# A nanobody interface with a Parcubacteria bAvd-like protein

The starting design is a nanobody (VHH) of 122 residues that sits against a mostly helical surface of a bAvd-like domain-containing protein from the Parcubacteria group. Every structure and outcome described here is computed, and none is measured.

Target sequence: MYDLLKDVHVARRTFAKTEKYALGEKLENALLDVLLSILEAGRERHEWKVAAIEAALRNLEKARILIRLAWDTQQIHERRMSEWQAAGDKIGRMLGGWRKAS

Starting design: QVQLVESGGGSVQAGGSLRLSCAASGSSFDLILTGWYRQAPGKQRELVAAINSDDITNYADFVKGRFTISRDNAKNTVYLQMNSLKPEDTAVYYCKAFVESRGGSVRSGVYWGQGTQVTVSS

Computed backbone of the complex, before any changes:
């Protein structure tokens, strides 16, 4: 998760100025909220852990939509969009497994 | 930031009732899960009741039938109606919430209130 946030943070520098502070900011904030929710889930038990994992999954879905929008608006190339979506898929499967085991 | 402010604690005789409130201050967030914990002197903090954003509730076994948790989404407030109080219910009651940020300066995570004393006399 941290590596995806870092890659997005770095790539945001190349967004068009208007998108850097709109789309780029929203994407980075969604990914930050995924990371923070994962850390909270590590500190919690029972239904509070599940709530944190579900918040991470919701923010991950938001991030995946924003990644697609960044490609559709030509802020990232298809290769980068595919790489970020693949990372999101892996994180999503791990969170789903973690929720089931909780 | 989000702050949880409890109210409604106090002293009551056995068989009496109290209504606790927990108001979440701030904006640009959702309460995903809220609940009440209690801690009596010398005991571990224990779950009393919890309610999620779909109004699904969970109660500790010792509460069954006596307490009711509810929420008011418009006010970001959760309530614990405590009826048929017993001396064993004497404790500090804490509000706990899982907050999900919608943006801004609010961070997602677990927040605790400072607690409100409930004392039930024989």
């Amino acid at each position: 998760m941290y590596d995806l946030l870092k890659d997005v943070h770095v790539a945001r520098r190349t967004f068009a100025k208007t998108e850097k502070y709109a789309l780029g900011e929203k994407l980075e904030n969604a990914l930050l909220d995924v990371l923070l929710s994962i850390l909270e889930a590590g500190r919690e038990r029972h239904e509070w852990k599940v709530a944190a994992i579900e918040a991470a999954l919701r923010n991950l879905e938001k991030a995946r939509i924003l990644i697609r929008l960044a490609w559709d608006t030509q802020q990232i190339h298809e290769r980068r969009m595919s790489e970020w979506q693949a990372a999101g898929d892996k994180i999503g499967r791990m969170l789903g497994g973690w929720r089931k085991a909780s | 930031q989000v702050q949880l402010v409890e109210s409604g604690g106090g002293s009551v005789q056995a068989g009496g009732s109290l209504r606790l409130s927990c108001a979440a201050s701030g904006s640009s967030f959702d309460l995903i899960l809220t609940g009440w914990y209690r801690q009596a002197p010398g005991k571990q903090r224990e779950l009393v009741a919890a309610i999620n954003s779909d109004d699904i509730t969970n109660y500790a076994d010792f509460v069954k039938g006596r307490f009711t948790i509810s929420r008011d989404n418009a006010k970001n407030t959760v309530y614990l109606q405590m009826n048929s109080l017993k001396p064993e219910d004497t404790a500090v009651y804490y509000c706990k919430a899982f907050v999900e940020s919608r943006g801004g300066s609010v961070r997602s995570g677990v927040y605790w209130g400072q607690g409100t004393q409930v004392t039930v006399s024989s």

Numbering is sequential along each chain and follows no antibody scheme. Binder residues L33, Y37, K96 and F98 gather around target W48, to which Y37 also hydrogen-bonds. Salt bridges join binder K96 to target E44 and binder E100 to target R58. Binder N58, E100 and the V110 backbone form hydrogen bonds to target E47, N59 and E40, respectively.

Each trial makes substitutions in the incumbent, the best binder so far, and these carry forward only when they bring a predicted gain.

## CDR1 beside target W48

Trial 1 makes L33->Y/T34->S. Binder L33 lies against target E47, W48 and A51, while T34 only grazes W48. The variant is predicted to bind worse. Both new residues keep the same partners, but binder V110 no longer rests against target E44, so the larger tyrosine may shift the fit.

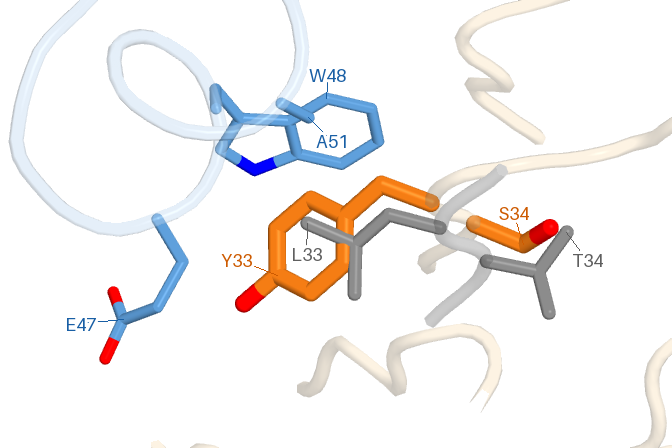
L33->Y/T34->S beside target E47, W48 and A51, with old side chains in gray, new ones in orange and target residues in blue. Only one of the repeated predictions is pictured each time, with dashes for its possible hydrogen bonds; the text counts only contacts that most of the models share.

In trial 2, L33->G/G35->P replaces the same leucine and a glycine at the edge of target W48. The result is a large predicted loss. No reliable binding pose emerges. Glycine removes a nonpolar contact and proline restricts the backbone, and either could be responsible.

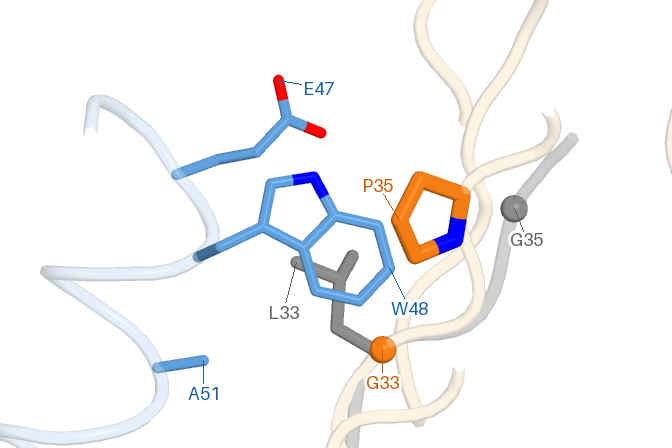
L33->G/G35->P laid onto the incumbent's pose, with target E47, W48 and A51.

## CDR3 and its neighbours along the target helices

Trial 3 introduces S105->I/V110->F. Binder S105 has no lasting target contact, whereas V110 touches target E40 and E44 in addition to its backbone hydrogen bond. A predicted loss follows. The pose is uncertain, and although phenylalanine may be too bulky here, its effect cannot be separated from that of the isoleucine.

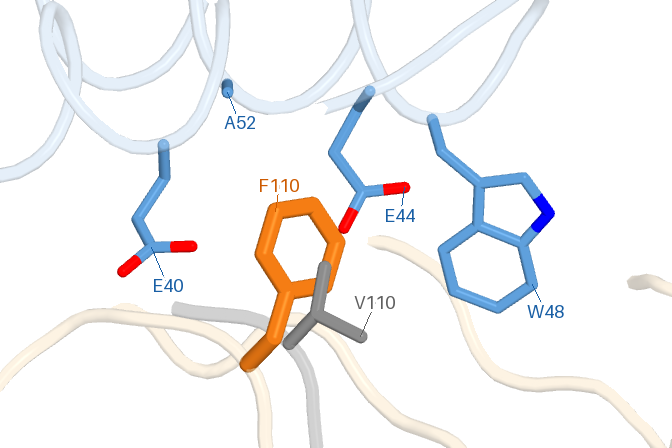
V110->F with target E40, E44, W48 and A52.

Trial 4, G35->L/S108->D, changes two lightly engaged residues: G35 near target W48, and S108 near target D33 and S37. This design is predicted to bind far worse. It cannot be placed with confidence. Leucine may crowd the space that glycine leaves open, and aspartate may repel target D33.

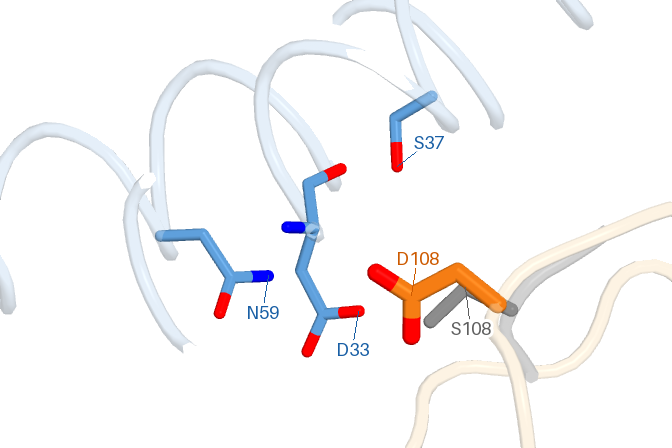
S108->D laid onto the incumbent's pose, with target D33, S37 and N59.

S108->Y/G109->N, in trial 5, alters that serine again along with a glycine that brushes target E40. The predicted loss is large. With no dependable pose, the cause is open, though a bulky ring and the removal of a flexible glycine could each reshape CDR3.

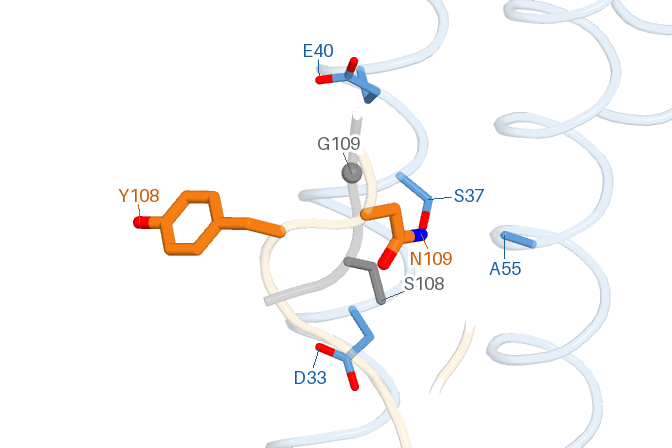
S108->Y/G109->N with target D33, S37, E40 and A55.

Trial 6 makes A97->F/F98->V. Binder A97 scarcely reaches target W48, but F98 spreads across target E40, W48, A51, A52 and A55. The variant is a much poorer predicted binder. Its placement is unresolved. The small target alanines probably leave room for a broad ring, which valine cannot fill and a phenylalanine one position earlier is unlikely to reach.

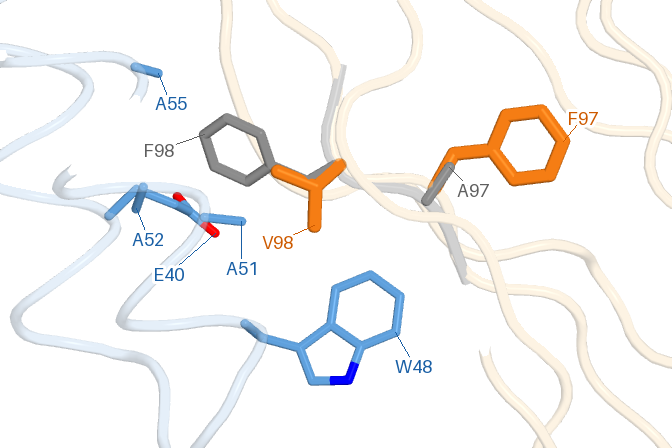
A97->F/F98->V laid onto the incumbent's pose, with target E40, W48, A51, A52 and A55.

In trial 7, R107->Y/S108->E replaces an arginine that skims target L36 and the serine near target D33 and S37. Predicted binding is far worse. The model settles on no clear pose. Glutamate could be repelled by target D33, while losing arginine removes a positive charge near an acidic surface.

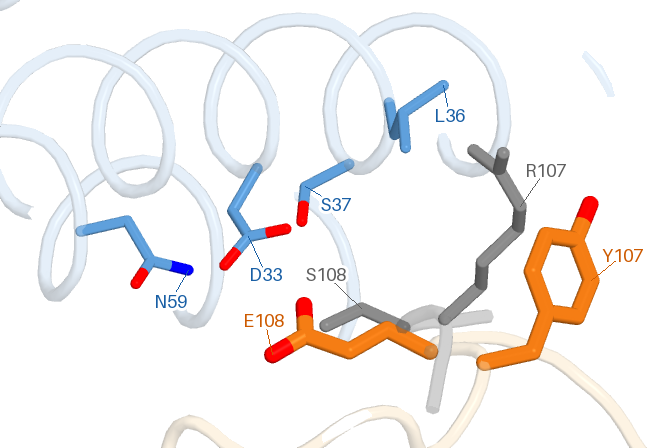
R107->Y/S108->E with target D33, L36, S37 and N59.

Trial 8, F98->K/V110->H, exchanges the ring that covers target W48 and the nearby alanines, together with the valine against target E40 and E44. It gives a large predicted loss. No trustworthy contacts can be assigned, but placing charged lysine on a largely nonpolar patch is likely to be costly.

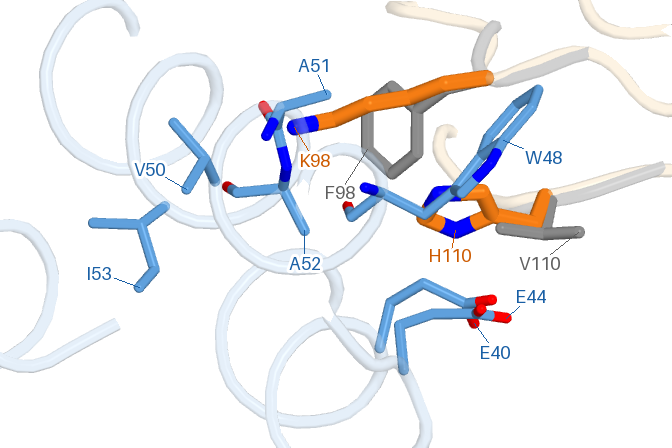
F98->K/V110->H laid onto the incumbent's pose, with target residues including E40, E44, W48, A51 and A52.

Trial 9 introduces R107->K/V110->T, at the arginine bordering target L36 and the valine on target E40 and E44. The design is a poorer predicted binder. Binder K107 finds no steady partner, while T110 keeps the backbone bond to E40 and adds hydrogen bonds to both glutamates. These bonds may not repay the loss of valine's packing and the cost of shedding water, although the lysine could also contribute.

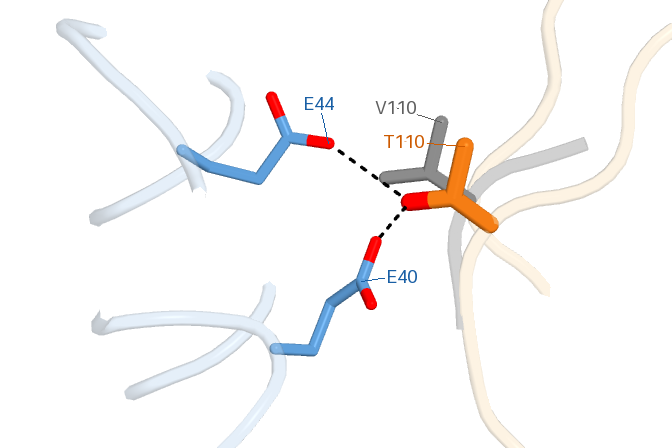
V110->T with target E40 and E44.

## Around target E47 and W48, and along CDR3

In trial 10, N58->K/K96->V changes the binder asparagine that hydrogen-bonds to target E47 and the lysine that pairs with target E44 and lies along W48. The variant is predicted to bind far worse. Its pose is unreliable. Valine cannot form the salt bridge, and a new lysine in CDR2 apparently does not compensate.

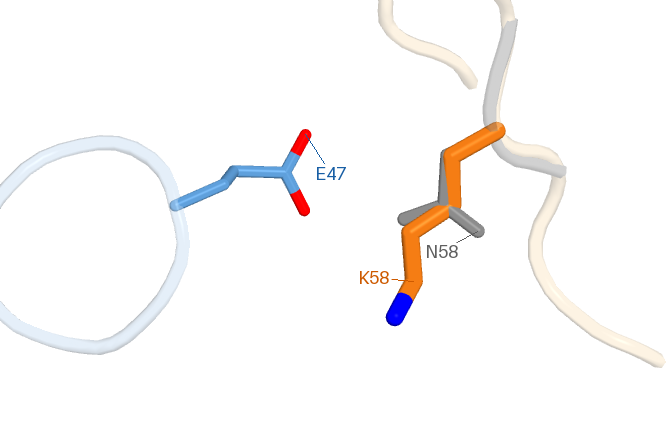
N58->K laid onto the incumbent's pose, with target E47.

Trial 11 makes I32->V/A97->M. Binder I32 has marginal contact with target A51 and R58, as A97 does with target W48. The result is a predicted gain, and this design becomes the incumbent. V32 and M97 touch the same residues just as lightly, so the contacts do not explain the improvement.

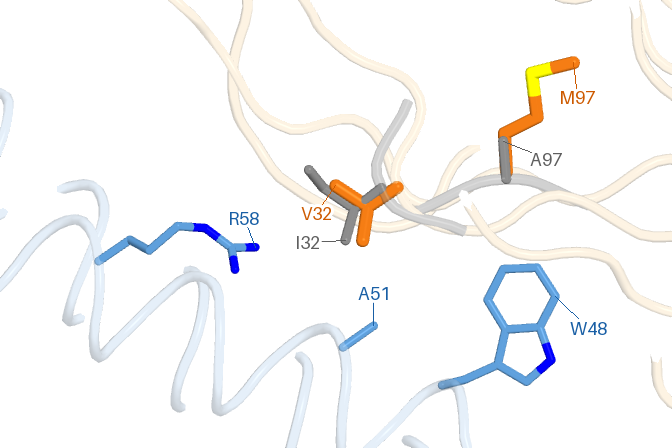
I32->V/A97->M with target W48, A51 and R58.

Trial 12, A50->Y/S108->T, replaces a CDR2 alanine that grazes target E47 and W48, and the serine close to target D33 and S37. The variant is predicted to bind better, and both substitutions carry forward. Binder Y50 now lies against E47, and T108 hydrogen-bonds to D33. Elsewhere, binder E100 regains its starting hydrogen bond to target N59 but loses packing against target R58, binder N58 releases E47, and F98 draws away from target A51. Either new contact could account for the gain, and a small, neutral hydroxyl side chain is a plausible match for an aspartate.

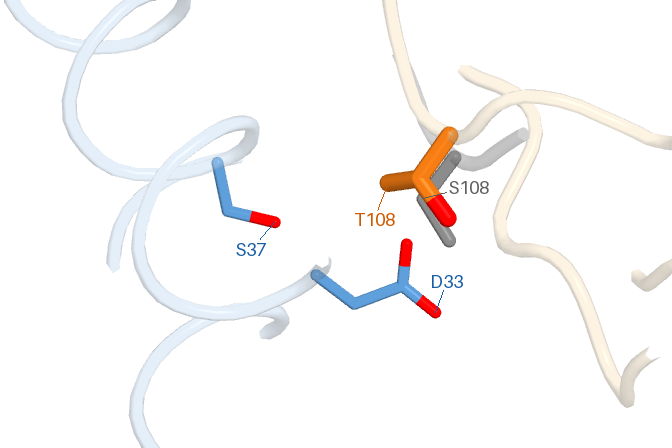
S108->T with target D33 and S37.

In trial 13, Y50->A/V110->F changes the tyrosine resting on target E47 and the valine at target E40 and E44. A large predicted loss results. Binder A50 meets target W48, and N58 recovers its bond to E47. F110 extends to target W48 and A52 but lacks the backbone bond to E40, while binder F98 loses its packing on E40 and W48. The two rings appear to compete for one surface, though removing the tyrosine may matter too.

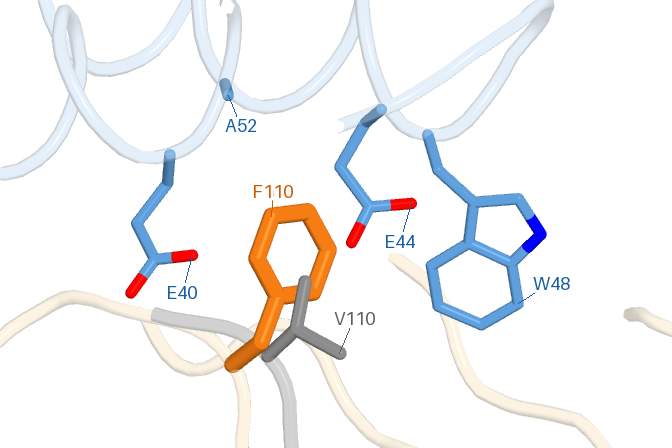
V110->F with target E40, E44, W48 and A52.

Trial 14 introduces Y50->N/G103->D, at the same tyrosine on target E47 and a CDR3 glycine with no stable target contact. This design is a better predicted binder and takes over as incumbent. Binder N50 both touches and hydrogen-bonds to E47, binder N58 bonds to E47 again, and the D103 backbone bonds to target N29. The compact amide probably lets both asparagines share the glutamate, while aspartate may steady the loop. Their contributions are not separated.

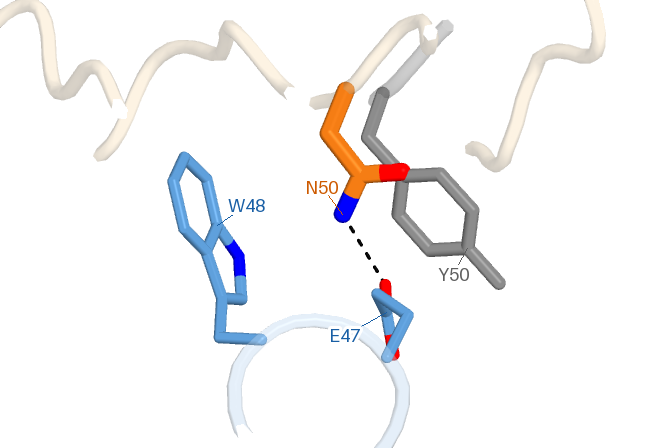
Y50->N with target E47 and W48.

## CDR1 packing and the polar contacts of CDR3

Trial 15 makes L33->I/T108->W. Binder L33 sits against target E47, W48 and A51, and T108 hydrogen-bonds to target D33. The variant is predicted to bind much worse. I33 keeps the leucine's partners, and W108 still bonds to D33 while covering it and target A55 and N59. However, the backbone bonds from binder D103 to target N29 and from V110 to target E40 disappear, as does the incumbent's salt bridge between binder R107 and E40. The indole may gain its contacts by displacing the rest of CDR3.

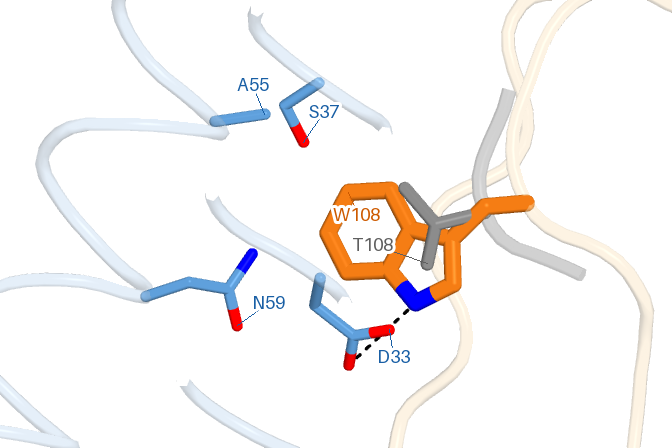
T108->W with target D33, S37, A55 and N59.

In trial 16, K96->T/E100->S replaces the residues that form salt bridges to target E44 and R58. K96 also touches target W48, and E100 contacts target A55 and N59. The outcome is a large predicted loss. T96 retains only the W48 contact, and S100 hardly reaches its neighbours. Binder N50 and N58 let go of target E47, which bonds to Y37 instead, while binder V32 and F98 settle onto target A51. Losing both charge pairs probably lets the binder shift.

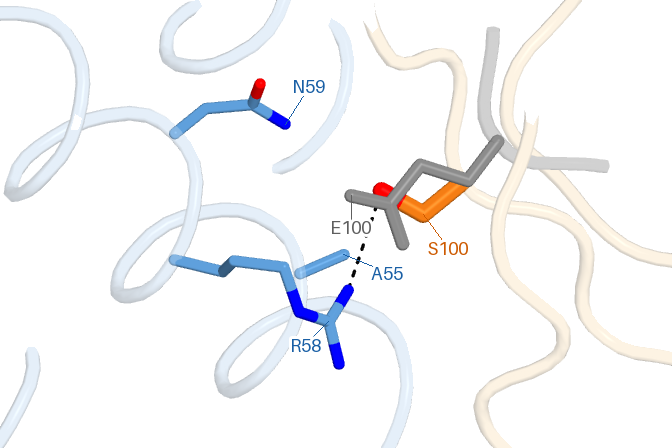
E100->S with target A55, R58 and N59.

Trial 17, L33->F/S101->V, changes the leucine against target E47, W48 and A51 and a serine in faint contact with target D33. The design is a far poorer predicted binder. No convincing pose is found. A ring may fit poorly at binder position 33, as the tyrosine variant also suggests, but an effect of the valine is not excluded.

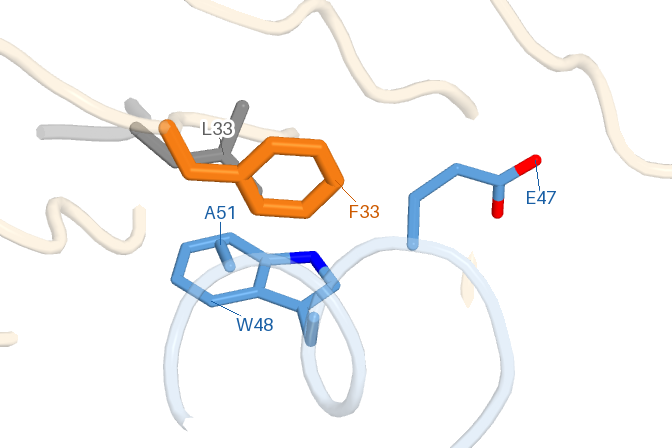
L33->F with target E47, W48 and A51.

## The whole interface

The best design is that of trial 14, which is predicted to bind far better than the start and has a confidently modelled interface. It carries I32->V/A50->N/A97->M/G103->D/S108->T.

Final design: QVQLVESGGGSVQAGGSLRLSCAASGSSFDLVLTGWYRQAPGKQRELVANINSDDITNYADFVKGRFTISRDNAKNTVYLQMNSLKPEDTAVYYCKMFVESRDGSVRTGVYWGQGTQVTVSS

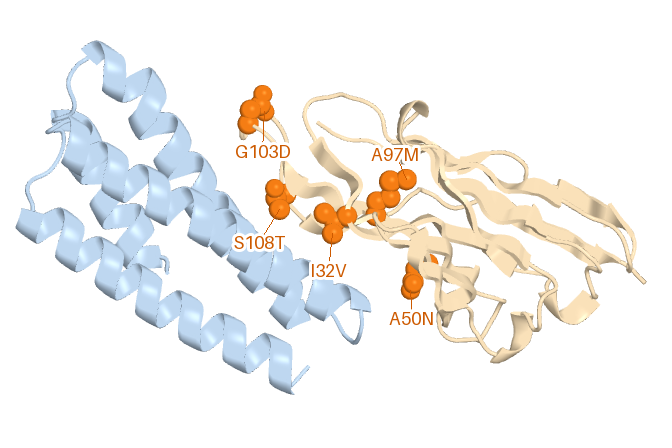
The final complex, with the target in pale blue, the binder in pale orange and side chains that differ from the start as orange spheres.

Because every trial pairs two substitutions, preferences at single positions are inferences. The predictions favor a close-fitting core on target W48 and the neighbouring alanines, with leucine at binder position 33, phenylalanine at 98 and the unvaried Y37. Beside it, they favor a compact, nonpolar valine at 110, its backbone bonded to target E40.

Around this core, they favor matched polar partners. Binder K96, E100 and R107 form salt bridges to target E44, R58 and E40, respectively. Asparagines at binder positions 50 and 58 share target E47, threonine at 108 meets target D33, and the D103 backbone reaches target N29.

The predictions disfavor designs with aromatic rings at binder positions 33 or 110, bulky or acidic residues at 108, replacements for F98, G35 or G109, or broken salt bridges. Added contacts bring no predicted gain in the variants where a large ring disturbs F98 or the backbone hydrogen bonds of CDR3 from position 108 or 110.